The surface that this nanobody covered on its target, a DUF7716 domain-containing protein from Paenibacillus, was a patch of helices and loops where hydrophobic side chains lay among charged ones.

Target sequence: MDKLLKFEEVLLYSNKFSWADSLFLPVSKDWSISSYCAVLNMDDLEDDEELPQFALENNLIYALNMSDVQDMVKNAKEQRPELSVFELFDAFLYYYQNDAFMLFE

Starting nanobody: EVQLQASGGGLVQPGGSLRLSCAASGIIVSDMAMSWYRQAPGKQREVVATIFSDGSIMYQDSVEGRFTISRDMAKNTVYLQMNSLKPEDTAVYFCNAQDIWRPGEGYWGQGTQVTVSS

Folding the sequences together gives this model.
Amino acid sequence: MDKLLKFEEVLLYSNKFSWADSLFLPVSKDWSISSYCAVLNMDDLEDDEELPQFALENNLIYALNMSDVQDMVKNAKEQRPELSVFELFDAFLYYYQNDAFMLFE
Amino acid sequence: EVQLQASGGGLVQPGGSLRLSCAASGIIVSDMAMSWYRQAPGKQREVVATIFSDGSIMYQDSVEGRFTISRDMAKNTVYLQMNSLKPEDTAVYFCNAQDIWRPGEGYWGQGTQVTVSS
Repeated sequence: MDKLLKFEEVLLYSNKFSWADSLFLPVSKDWSISSYCAVLNMDDLEDDEELPQFALENNLIYALNMSDVQDMVKNAKEQRPELSVFELFDAFLYYYQNDAFMLFE
Repeated sequence: EVQLQASGGGLVQPGGSLRLSCAASGIIVSDMAMSWYRQAPGKQREVVATIFSDGSIMYQDSVEGRFTISRDMAKNTVYLQMNSLKPEDTAVYFCNAQDIWRPGEGYWGQGTQVTVSS
């Protein structure tokens, strides 16, 4: 069932979500750990749809595939086992902007 | 100063139960995302259960239905009730608090060892 989540929930529990789904975040791009977001399946889109209806109704845009989020989180934890959710968020933004893993040194 | 004191670990047979406690001072548990993490030898530390400041709860899939996180506001304490324990639950368990007022820092308690073996 499609529902709004807080981004901190997705960052902390990324492995609960299907790798085949996609992360959607607010169109405003003033993202934070408290941003409402969604993890949605894009396989059921109609031919004339670019985004799931739930994303449109909640002013969300595509950000990353969940497989990329999961890889980013795994990489960050391998560097520092005691990461805060704020540091995971920083690593997410770096990955989103650079298509590369953030280094924590 | 923030202090998180985790306790309640021990040796238990498969199918048994333990209750972990995390007594907090220097913070108010209802203002924090309070989590239990665990780390088995040679593995990454992983989140197990979280109670967020708004009272919503998330569990890792491998423990959902067996573990229950709760908090007692009067005692400023977070609990993890662990039922139906399995050998794969063997790990050091850590209490964590993420402070929404002081971004960039989490607070960690000492680990408490949980060992599930016959």

All structures and binding outcomes here were predicted from models of the interface, and none was measured. Numbering runs sequentially along each chain, without an antibody scheme.

At the start, the binder's CDR2 lay against target E8, E9, L12, Y13 and K16, its CDR3 met target V85 and F86, and its framework formed salt bridges with target K16 and E82. Each design was made from the running best, initially this nanobody, and compared with it.

The first design, F52→V/D54→I/S56→R, altered CDR2, where F52 packed against target E8, E9 and L12, D54 paired with target K6, and S56 grazed E9. Computed binding went down sharply, and the edits were dropped. The complex could not be modelled reliably, though losing both an aromatic ring and a salt bridge was a plausible cause.

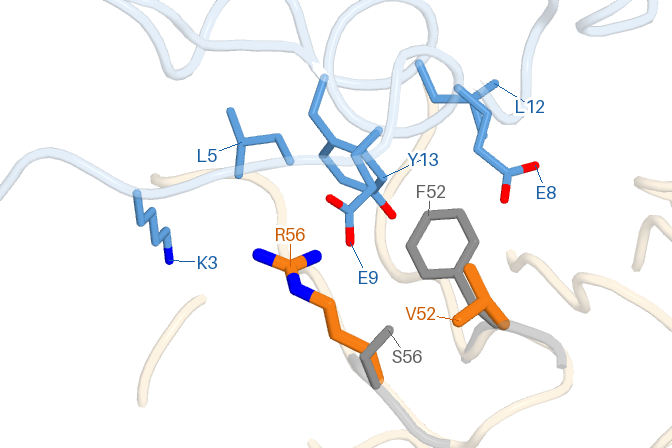
F52→V and S56→R are laid onto the earlier pose near target E8, E9 and L12, with old side chains gray, new ones orange and target residues blue. Only one of the repeated predictions is pictured each time, with dashes for its possible hydrogen bonds; the discussion ignores those that don't recur across predictions.

Q98→E/I100→L/G106→N changed CDR3, where Q98 rested on target V85 and F86, I100 brushed F86, and G106 had no lasting contact. The combination was predicted to be severely damaging and was discarded. No dependable pose emerged to explain why.

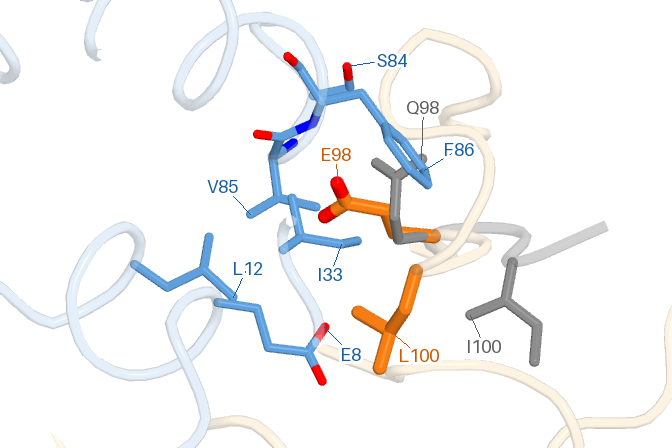
Q98→E and I100→L are overlaid on the earlier pose beside target I33, V85 and F86.

Next came S56→K/Y59→N/G104→S. In CDR2, S56 grazed target E9 and the Y59 backbone hydrogen-bonded to target K16, while G104 in CDR3 skimmed target F86. The edits were predicted to be tolerated, without gain, and were not kept. K56 formed a salt bridge with E9 and N59 retained the backbone bond, but binder E64 lost its bridge to K16, perhaps cancelling the benefit.

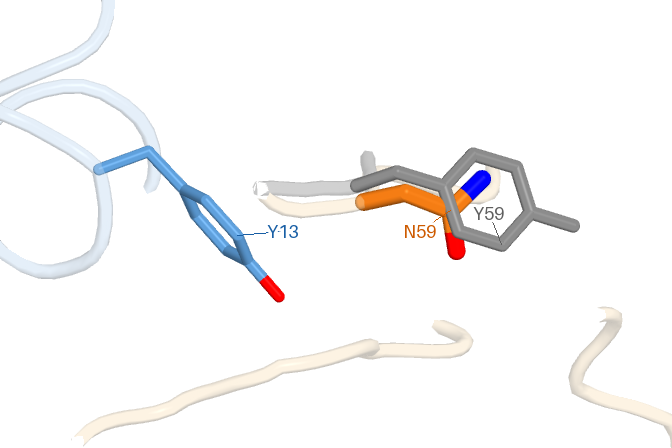
Y59→N is shown with target Y13.

In Q98→E/D99→N/P103→R, all within CDR3, the old Q98 lay against target V85 and F86, D99 brushed F86, and P103 packed against it. This design was predicted to bind far more tightly and became the running best. E98 packed against target S84 and V85 and hydrogen-bonded to the V85 backbone, while N99 remained peripheral. R103 lay on F86 and formed a salt bridge with target D90, and binder I100 gained contact with target E8. Arginine probably suited this spot because its long stem could cover the ring while its charged tip reached the acid, although the edits' shares could not be separated.

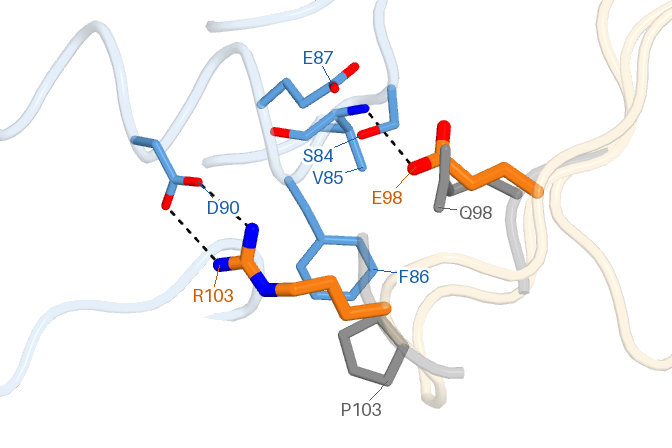
Q98→E and P103→R appear with target S84, V85, F86 and D90.

G106→N replaced a CDR3 glycine that had no stable partner. Computed binding went up, and the edit was carried forward. N106 hydrogen-bonded to the backbone of target E82 and rested on target S84, though binder I100 lost its packing against target I33. The new contacts may have helped, or replacing a flexible glycine may simply have steadied the loop.

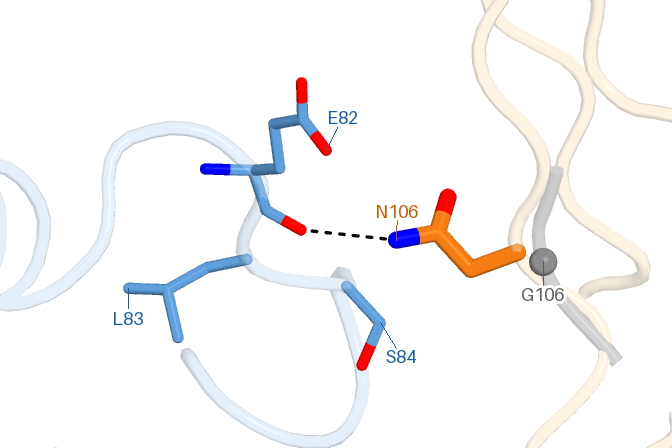
G106→N is shown beside target E82, L83 and S84.

N99→V/R103→L replaced an asparagine at the edge of target F86 and the arginine spanning target F86 and D90. Much weaker binding was predicted, so the running best stood. There was no reliable pose, but leucine could not have preserved the salt bridge, a likely cost.

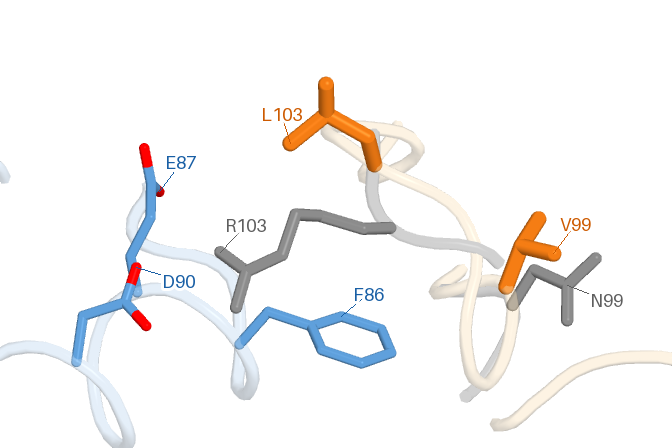
N99→V and R103→L are laid onto the earlier pose near target F86 and D90.

I100→L/W101→L involved two light CDR3 contacts: I100 skimmed target E8, I33, V85 and F86, and W101 only F86. The pair was predicted to be advantageous and joined the running best. L100 settled against E8, I33 and V85, L101 stayed marginal, and binder F52 lost contact with E8. Leucine's different branching may have fitted better, though neither edit was tested alone. The running best now held E98, L100 and N106, the trio predicted to damage the starting nanobody, which suggested that their value depended on the surrounding loop.

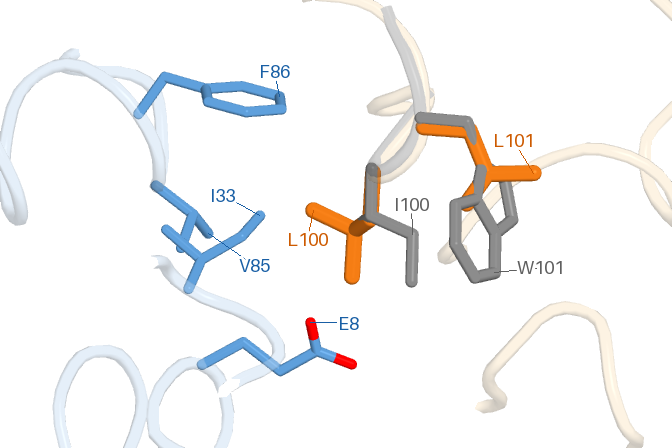
I100→L and W101→L appear with target E8, I33, V85 and F86.

V29→I/E98→D changed a CDR1 residue with no consistent contact and shortened the glutamate lying on target S84 and V85. Computed binding held level, and neither edit was retained. I29 stayed off the interface, while D98 lost the V85 packing but kept the bond to its backbone, possibly the more important interaction.

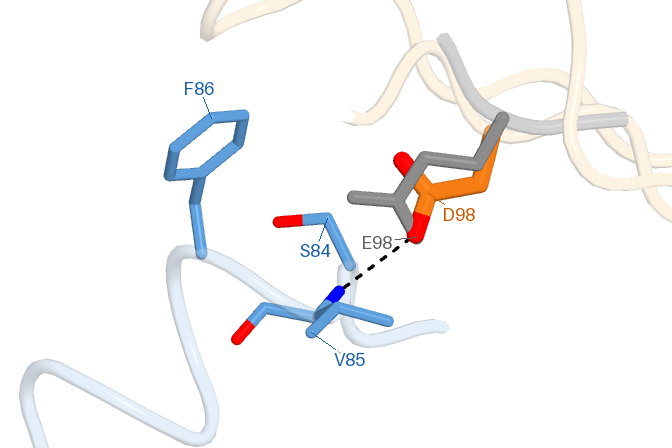
E98→D is shown with target S84, V85 and F86.

Before F52→N/R102→E/R103→Y, F52 leaned on target L12, R102 grazed target F86, and R103 engaged target F86 and D90. The design was predicted to bind far more weakly and was set aside. Its placement was uncertain, but exchanging two positive charges for an acid and a neutral ring probably suited the D90 region poorly.

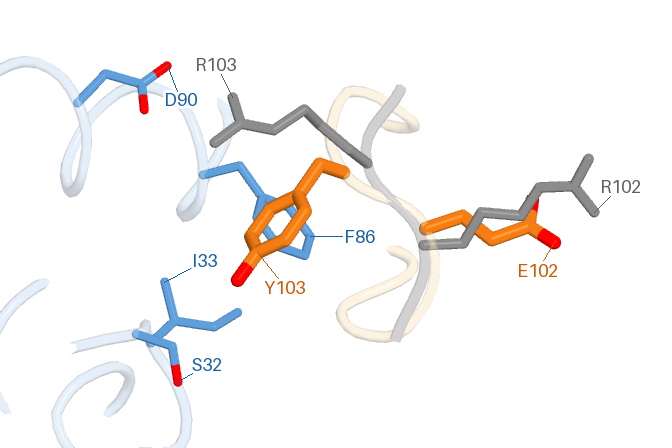
R102→E and R103→Y are overlaid on the earlier pose near target I33, F86 and D90.

I57→T/E98→D/R103→E altered a CDR2 residue without a regular partner, the glutamate on target S84 and V85, and the arginine on target F86 and D90. Computed binding fell steeply, leaving the running best unchanged. No trustworthy pose was found. Since D98 had been tolerated, suspicion fell mainly on the charge reversal beside D90.

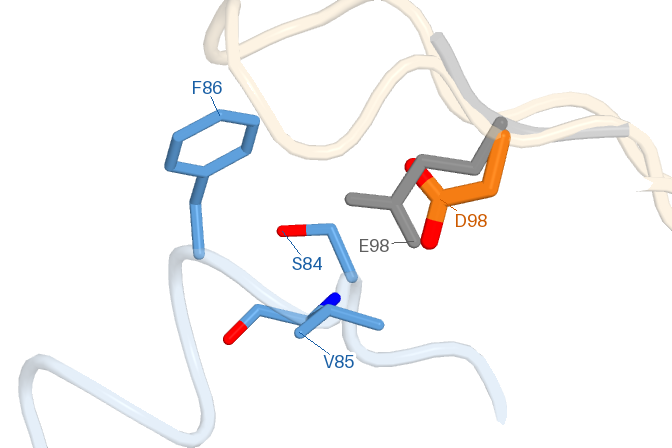
E98→D is laid onto the earlier pose beside target S84, V85 and F86.

Y59→F removed the hydroxyl from a CDR2 residue whose backbone bonded to target K16. Predicted binding was about the same, and tyrosine stayed. The bond persisted, as it had with asparagine, consistent with a contact that needed no particular side chain.

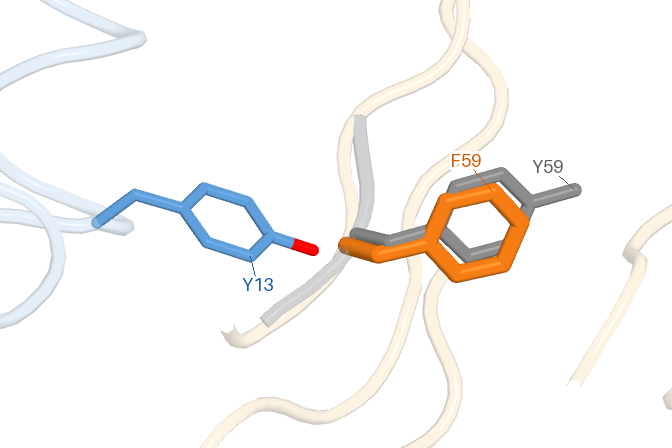
Y59→F appears with target Y13.

N106→A trimmed the CDR3 side chain that bonded to the target E82 backbone and lay on target S84. It was predicted to be tolerated but was not adopted. A106 only skimmed S84, and binder W108 also lost its bond to E82, while binder E98 gained one to the target F86 backbone. Asparagine's bond thus looked dispensable, and the earlier gain may have come from removing glycine.

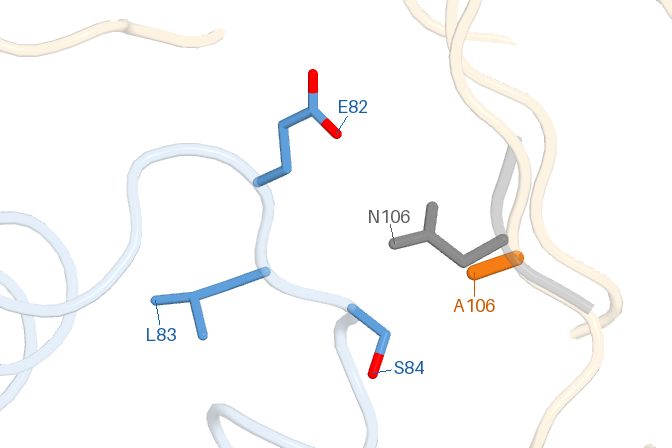
N106→A is shown beside target E82, L83 and S84.

T50→M/L100→R edited two loops: T50 in CDR2 packed against target Y13 and hydrogen-bonded to it through side chain and backbone, while L100 in CDR3 contacted target E8, I33 and V85. The pair was predicted to be highly damaging and was rejected. R100 kept V85 and gained a salt bridge to E8, but M50 left Y13 for target L12. Binder F52 lost L12, and binder M58 and Y59 lost target K16. The bulkier methionine may have dislodged CDR2, though arginine could have contributed.

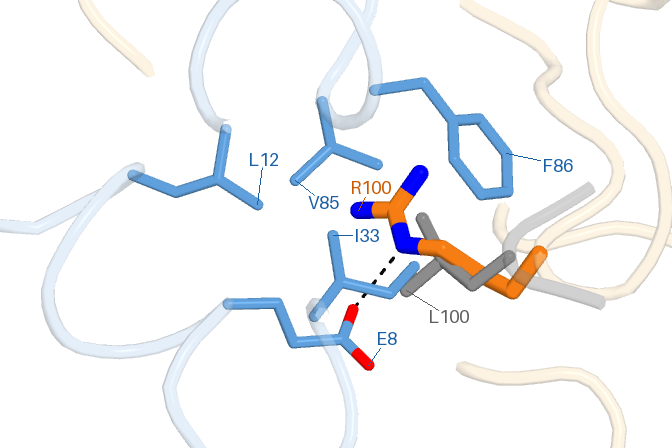
L100→R appears with target E8, I33 and V85.

E98→P/L100→P replaced the residues holding target S84 and V85, and target E8, I33 and V85, respectively. Computed binding went far down, and the prolines were not kept. P98 rested on target F86, P100 hardly reached it, and the V85 backbone bond vanished, as did bonds from binder Q44 and W108. Two rigid prolines probably distorted CDR3 more than new contacts elsewhere could offset.

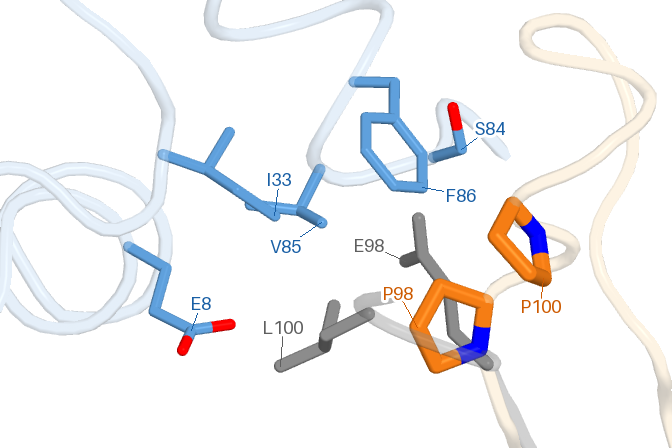
E98→P and L100→P are shown with target E8, I33, S84, V85 and F86.

Y59→W/R103→N changed the tyrosine whose backbone bonded to target K16 and the arginine on target F86 and D90. The model predicted much weaker binding, and the running best remained. No pose was convincing, but position 59 had accepted other side chains, making the arginine's loss the likelier cause.

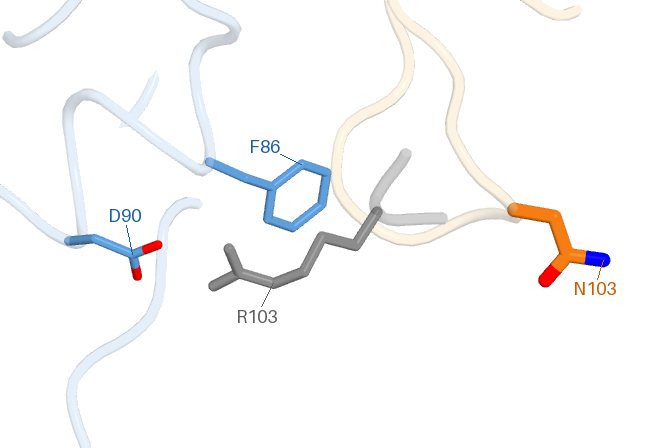
R103→N is overlaid on the earlier pose near target F86 and D90.

R103→I exchanged only that arginine, the partner of target F86 and D90. The edit was predicted to be very damaging and was dropped. Although no reliable complex resulted, this single change isolated the importance of R103 and suggested that hydrophobic bulk could not replace its reach and charge.

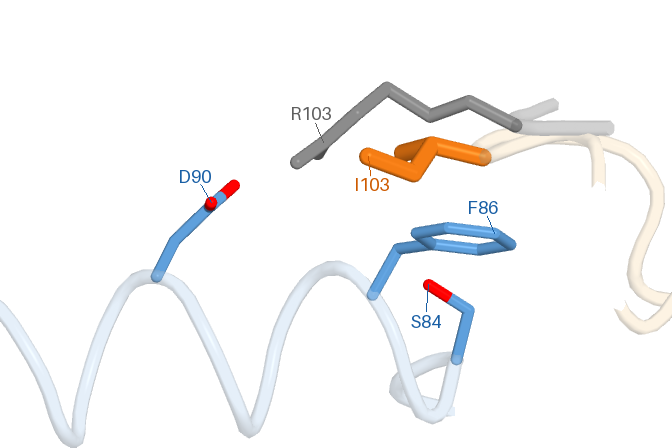
R103→I is laid onto the earlier pose near target S84, F86 and D90.

The best design overall carried Q98→E/D99→N/I100→L/W101→L/P103→R/G106→N. It had a confidently modelled interface and was predicted to bind far more tightly than the start.

Final nanobody: EVQLQASGGGLVQPGGSLRLSCAASGIIVSDMAMSWYRQAPGKQREVVATIFSDGSIMYQDSVEGRFTISRDMAKNTVYLQMNSLKPEDTAVYFCNAENLLRRGENYWGQGTQVTVSS

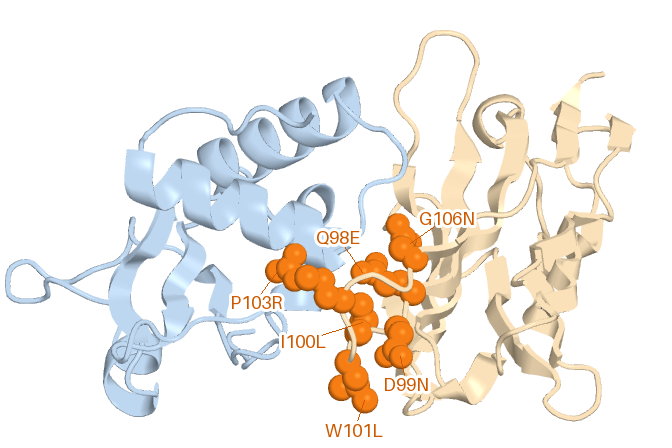
The whole final complex shows the target in pale blue, the binder in pale orange and the side chains changed from the start as orange spheres.

Against this target, the predictions favored a CDR3 with arginine at 103 spanning target F86 and D90, glutamate or aspartate at 98 accepting a bond from the target V85 backbone, leucine at 100 against target E8, I33 and V85, and asparagine or alanine rather than glycine at 106. The favored designs also kept binder T50 and M58 on target Y13, binder F52 on target L12, and the framework salt bridges from R45 to target E82 and from D61 and E64 to target K16. Binder position 59 was permissive. The predictions disfavored every design that replaced R103, along with combinations that put prolines at 98 and 100, shrank F52, or paired methionine at 50 with arginine at 100.